Mutating a minibinder against a bacterial aldolase

The binder covered a mostly helical surface of 2,4-dihydroxyhept-2-ene-1,7-dioic acid aldolase from Rhodobacterales. The patch was rich in arginine, lysine and histidine, with two phenylalanines offering nonpolar contact. All structures and effects on binding described here came from computation, and none was measured.

Target sequence: MTRITGTYETPNASRYLQQLCKHFGHKVEASFDETSGTIAFPAATATLAATSSALSVALDVQDPGQVARMREVIDSHLKRFAFREEFEGMAWQDA

Starting binder, 65 residues: PPPPPLTPEERRRLLRLVEEIARRLAAGGAPPKFVEMMREDLRQMVADNATEEELLEFVRAELAD

A model of the two together, with the target as the first chain:
Amino acid sequence: MTRITGTYETPNASRYLQQLCKHFGHKVEASFDETSGTIAFPAATATLAATSSALSVALDVQDPGQVARMREVIDSHLKRFAFREEFEGMAWQDA
Amino acid sequence: PPPPPLTPEERRRLLRLVEEIARRLAAGGAPPKFVEMMREDLRQMVADNATEEELLEFVRAELAD
């Protein structure tokens, strides 16, 4: 089990948190409110938090070989949602 | 650089396109919650001055997932 954490500074963090959880909730178990959420991907558990200025995503990835793919899943969807903010990826860090 | 802001006429046209996309997805059997999500996301994009090309690319990307 490998944990990585991504952050993204944005005034729209709650919007993106909810968009991510709604999007994936059609495929997997997800729950959320305006400031927190979880997504149960087959390969990882995502825990999301939003403040007025930042979105954070913690990924608990079962197989270390899946870490890069799971980062890209989050980043590619955020890029789609944050299309006006010049999003280029979360700041990912190993825990 | 970002595209210029939508005129009111362009905005109305794009909002009609959003509803047509939602109607087509529903008619094609997409789950109601997915259709609702798509409508909400596309309407937000119009509020953020998305071009028609950007809306259609968003739809294509969502459907390819």

Each step mutated the template, meaning the best design so far, which at first was the starting binder.

Step 1 was Pro3→Trp/Asp41→Arg. Pro3, in the binder's opening loop, had rested against target Arg84, and Asp41, in helix 2, had hydrogen-bonded to target Gln19. By the model, the variant was far less likely to bind, and it could not be placed reliably. Arginine may have suited this basic surface poorly, but its effect could not be separated from the tryptophan's.

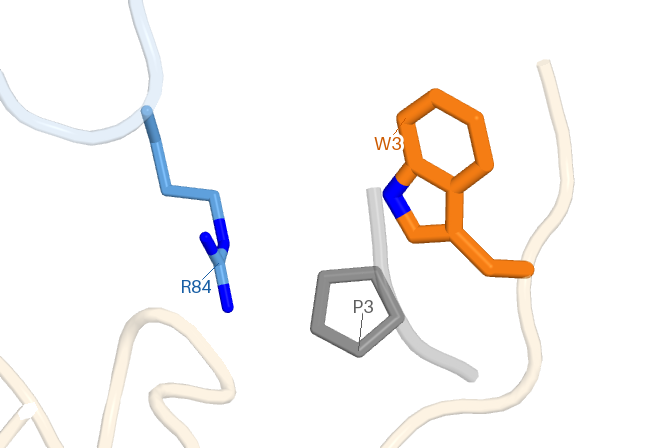
Pro3→Trp near target Arg84, overlaid on the template's pose, with the old side chain gray, the new one orange and the target blue. These views use one predicted model apiece and draw its polar contacts as dashes; the text goes by what most predictions agree on, which may be fewer bonds.

Step 2, Glu54→Leu/Phe58→Trp, altered helix 3. Glu54 had touched target Phe83 and formed a salt bridge with Arg84, while Phe58 had lain against target Arg80 and Phe81. Modelled binding became much less likely, with no dependable arrangement of the complex. The lost charge pair, the larger ring or both could have been responsible.

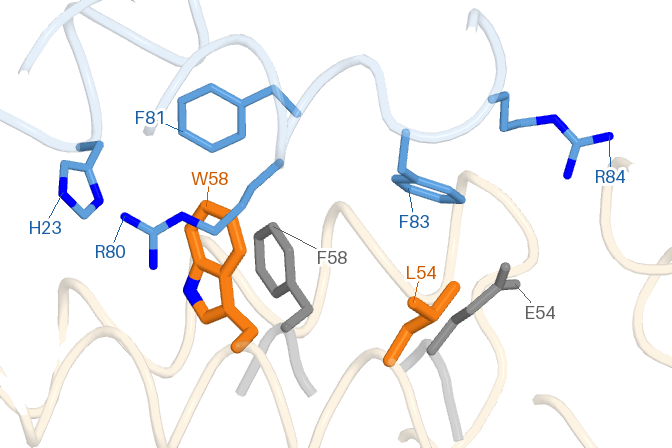
Glu54→Leu/Phe58→Trp with target His23, Arg80, Phe81, Phe83 and Arg84.

Step 3 introduced Gln44→Trp in helix 2, where the glutamine had leaned on target Arg15. The model judged this design far less likely to bind and left its position uncertain. A bulky indole perhaps did not fit beside Arg15, which also paired with binder Asp48.

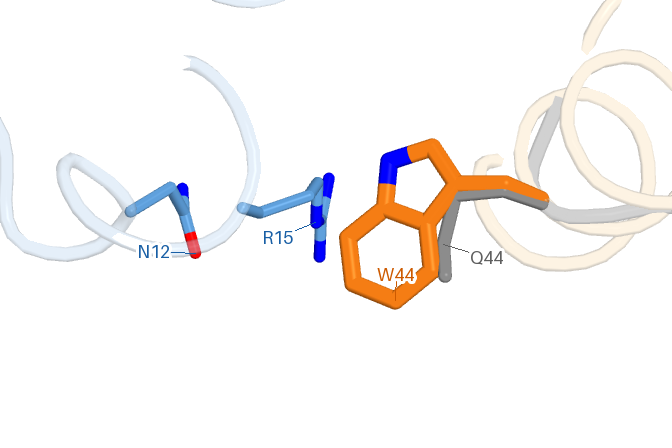
Gln44→Trp on the template's pose, beside target Asn12 and Arg15.

Step 4 was Ala50→Glu/Glu62→Lys. Ala50, in the loop before helix 3, had touched target Phe83. Glu62, in that helix, had hydrogen-bonded to target His23 and lain against Arg80 in a salt bridge. Binding was much less likely by the model, and no trustworthy complex emerged. Either a charge beside the phenyl ring or a lysine facing arginine could have been costly.

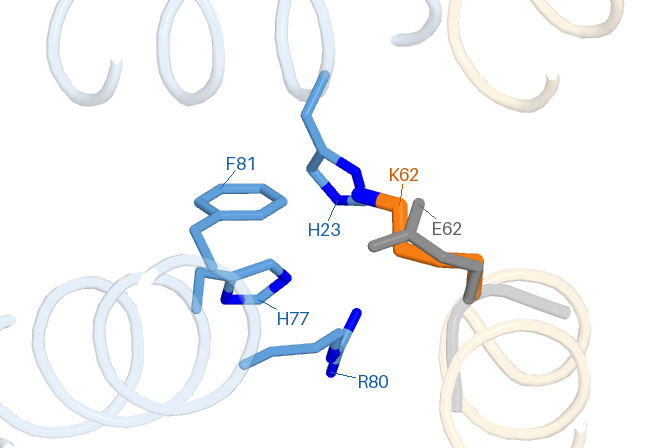
Glu62→Lys among target His23, His77, Arg80 and Phe81.

In step 5, Ala61→Trp enlarged a helix 3 residue that had sat against target Arg80. The variant was predicted to be far less likely to bind and lacked a reliable placement. With binder Phe58, Glu62 and Asp65 also gathered around that arginine, there was probably little room.

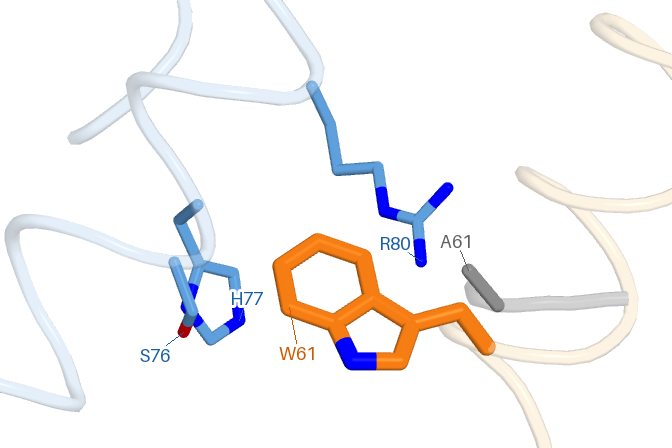
Ala61→Trp with target Ser76, His77 and Arg80.

Step 6, Met37→Ser, replaced a helix 2 side chain that had spanned target Lys22, His23 and His26. The design was less likely to bind, by the model. Serine only grazed Lys22 and His26 and no longer reached His23, suggesting that it was too short to replace the methionine's contacts.

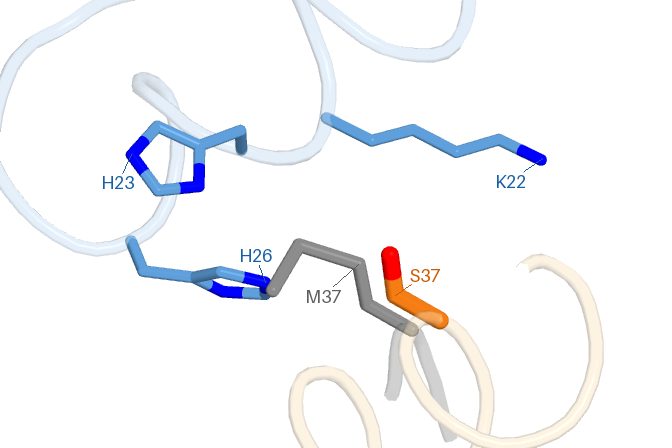
Met37→Ser facing target Lys22, His23 and His26.

Step 7 made Asp41→Thr, at the binder's hydrogen bond to target Gln19. The model found binding far less likely and gave no clear docking. Threonine branches close to the backbone, so it may have mispositioned its polar group or weakened helix 2.

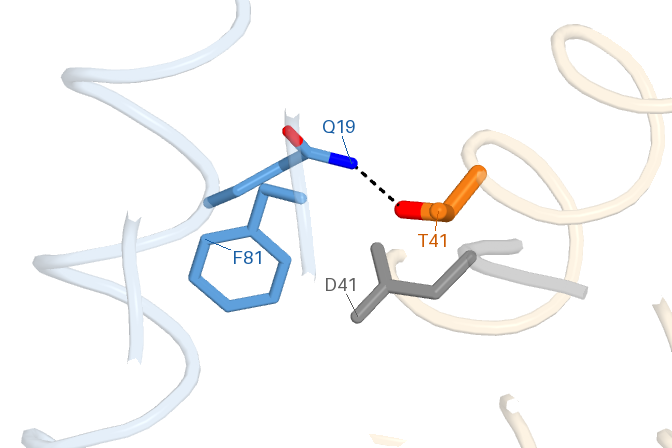
Asp41→Thr near target Gln19 and Phe81.

Step 8 was Asp65→Glu at the binder's C-terminus. The aspartate had nestled against target His23 and His77, hydrogen-bonding to both, and formed a salt bridge with Arg80. The variant was much less likely to bind, according to the model. Glutamate kept those polar bonds and added a salt bridge to target Lys27, but its packing against His23 was lost, as was that of binder Met37 against target Lys22. The longer chain may have shifted the binder, though the contacts hardly explained so large a drop.

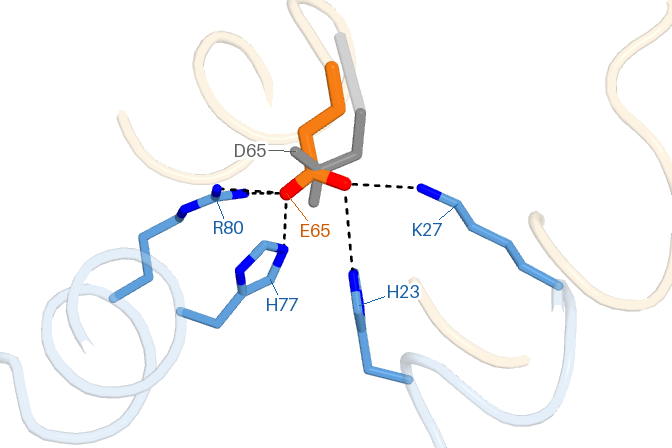
Asp65→Glu with target His23, Lys27, His77 and Arg80.

Step 9, Asp65→Gln, changed the same link to target His23, His77 and Arg80. Predicted binding was again far less likely, this time without a credible pose. Both replacements were a carbon longer than aspartate, which suggested that length mattered here and that charge alone was insufficient.

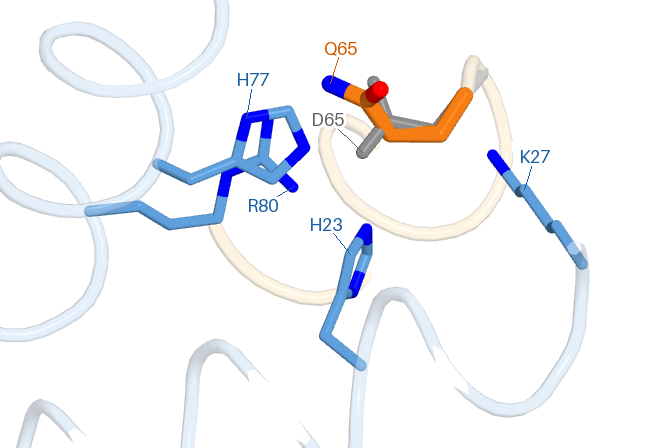
Asp65→Gln on the template's pose, with target His23, Lys27, His77 and Arg80.

Step 10 combined Asn49→Asp/Glu62→Lys. Loop residue Asn49 had made a backbone hydrogen bond with target Arg84, and Glu62 had engaged target His23 and Arg80. The model rated the pair much less likely to bind and could not settle its position. Lys62 was shared with step 4, making repulsion from Arg80 a plausible cause, but it was never tested alone.

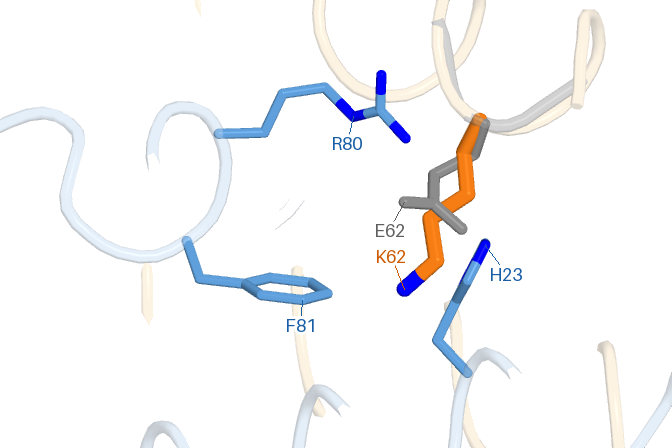
Glu62→Lys beside target His23, Arg80 and Phe81.

In step 11, Phe58→Asp removed the helix 3 ring that had contacted target Arg80 and Phe81. Binding became far less likely in the model, and no reliable complex formed. Although aspartate can pair with arginine, this spot apparently needed a broad nonpolar surface.

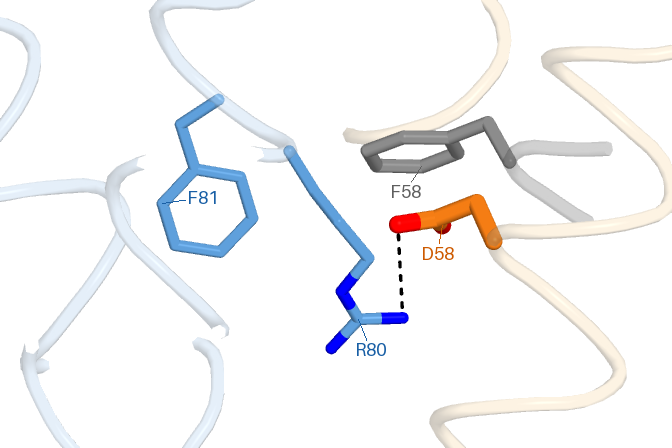
Phe58→Asp opposite target Arg80 and Phe81.

Step 12 was Met37→Asp/Glu62→Gln. Met37 had lain across target Lys22, His23 and His26, and Glu62 had bonded to target His23 and Arg80. This design was more likely to bind, by the model, and became the template. Asp37 touched Lys22 and gained a hydrogen bond to His26, which serine had not made. Gln62 kept the His23 bond and stayed against Arg80, exchanging the salt bridge for a hydrogen bond. An acid plausibly suited the basic surroundings of position 37, but neither mutation could be credited separately.

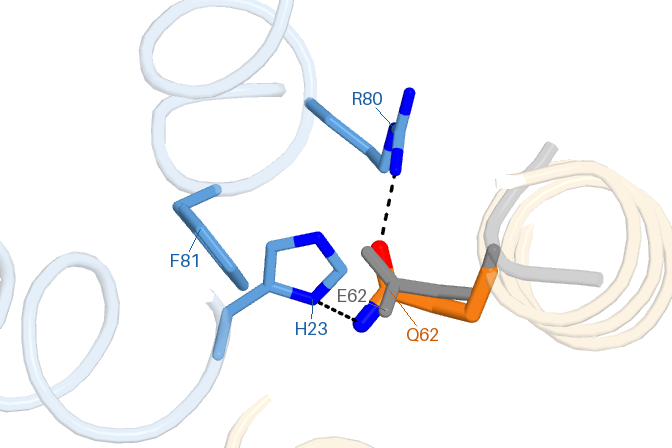
Glu62→Gln with target His23, Arg80 and Phe81.

Step 13 applied Gln44→Asp/Phe58→Val to the new template. Gln44 had contacted target Arg15, and Phe58 target Arg80 and Phe81. The result was computed to be far less likely to bind, with its placement unresolved. Losing the ring may have hurt as in step 11, although shortening residue 44 could also have contributed.

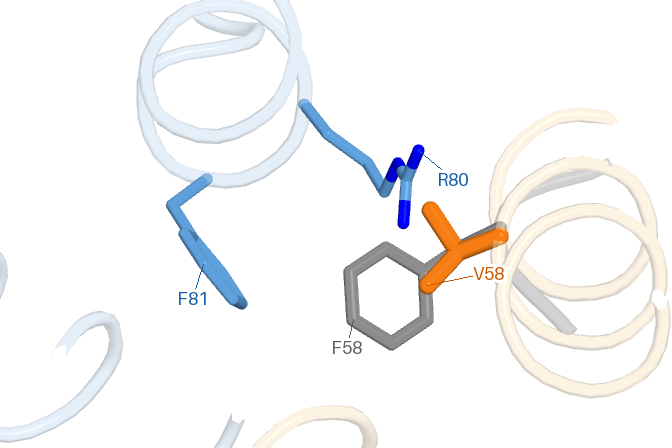
Phe58→Val on the template's pose, near target Arg80 and Phe81.

Step 14, Gln62→Asp, replaced the amide that had hydrogen-bonded to target His23 and Arg80. By the model, the variant was less likely to bind. Aspartate held the His23 bond and restored a salt bridge to Arg80 but no longer lay along that side chain. Reach and packing seemed to matter more here than negative charge.

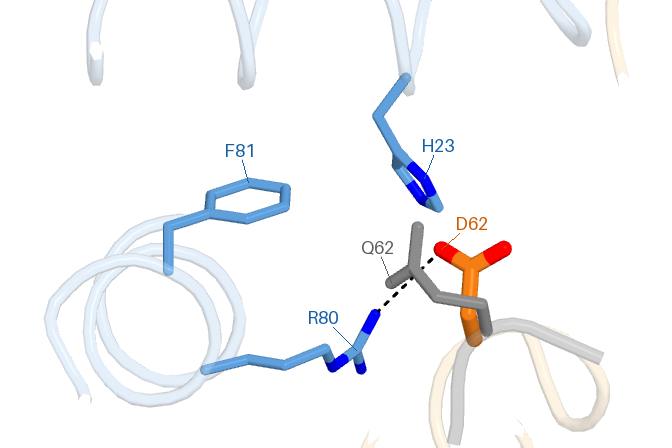
Gln62→Asp beside target His23, Arg80 and Phe81.

Step 15 was Asp41→Asn, at the helix 2 partner of target Gln19. The model found the design more likely to bind, and Asn41 joined Asp37 and Gln62 in the template. The Gln19 hydrogen bond remained, so the contacts did not explain the gain. Unlike threonine or arginine, asparagine preserves aspartate's shape, and its ability to both donate and accept hydrogen bonds may have suited the glutamine.

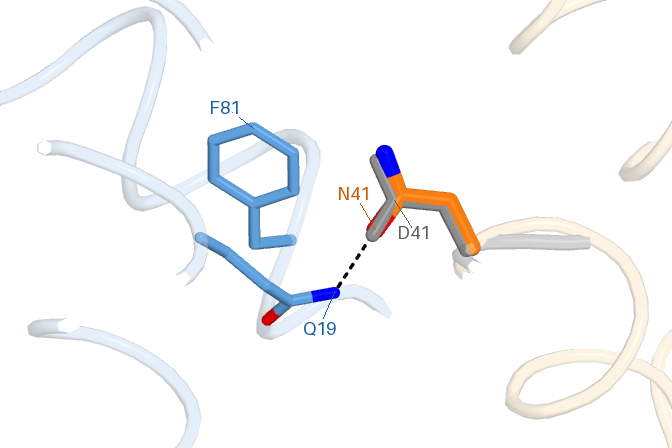
Asp41→Asn near target Gln19 and Phe81.

Step 16 made Lys33→Tyr in helix 2, where the lysine had rested on target His26. Modelled binding was far less likely. Tyrosine still touched His26, but packing was lost between binder Phe34 and target His26, binder Asp37 and target Lys22, and binder Asp65 and target His23. The ring may have displaced Phe34 and tilted the binder.

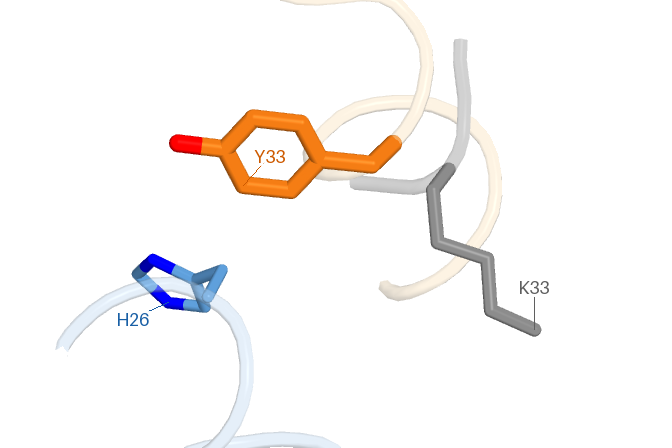
Lys33→Tyr next to target His26.

The best design was that of step 15, carrying Met37→Asp/Asp41→Asn/Glu62→Gln. By the model, it was far more likely to bind than the starting binder, and its interface was predicted with confidence.

Final binder: PPPPPLTPEERRRLLRLVEEIARRLAAGGAPPKFVEDMRENLRQMVADNATEEELLEFVRAQLAD

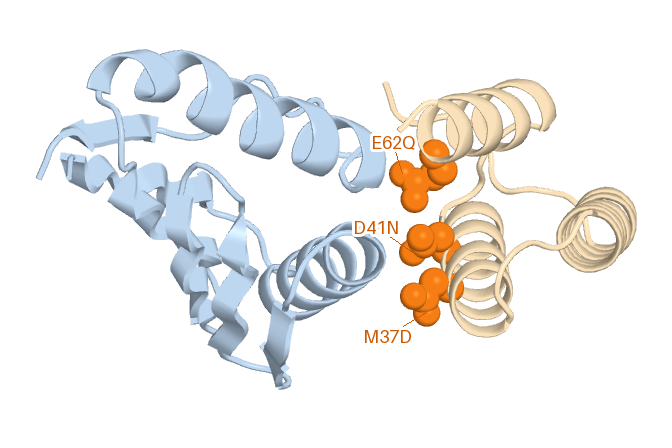
The final complex, with the target pale blue, the binder pale orange and the side chains from Met37→Asp/Asp41→Asn/Glu62→Gln as orange spheres.

Overall, the predictions favored closely sized polar side chains around a small nonpolar center. In that center, binder Phe58 met target Arg80 and Phe81, a small Ala61 sat against Arg80, and binder Met45 and Ala50 covered target Phe83. The binder's acids Glu40, Asp48, Glu54 and Asp65 paired with target Lys22, Arg15, Arg84 and Arg80, respectively. Of these acids, only Asp65 was varied alone, and its short side chain was preferred.

The predictions also favored neutral amides over aspartate at two binder positions, with Asn41 facing target Gln19 and the longer Gln62 reaching target His23 and Arg80. Around target His26, the preferred design kept Lys33 and Phe34 and added Asp37, whose benefit was seen only together with Gln62. The changes to avoid, by the model, were large aromatics at 33, 44 and 61, serine at 37, threonine at 41, loss of the phenyl ring at 58, a longer residue at 65 and, less certainly, lysine at 62. Even on this basic surface, an added salt bridge did not improve predicted binding when packing was lost with it.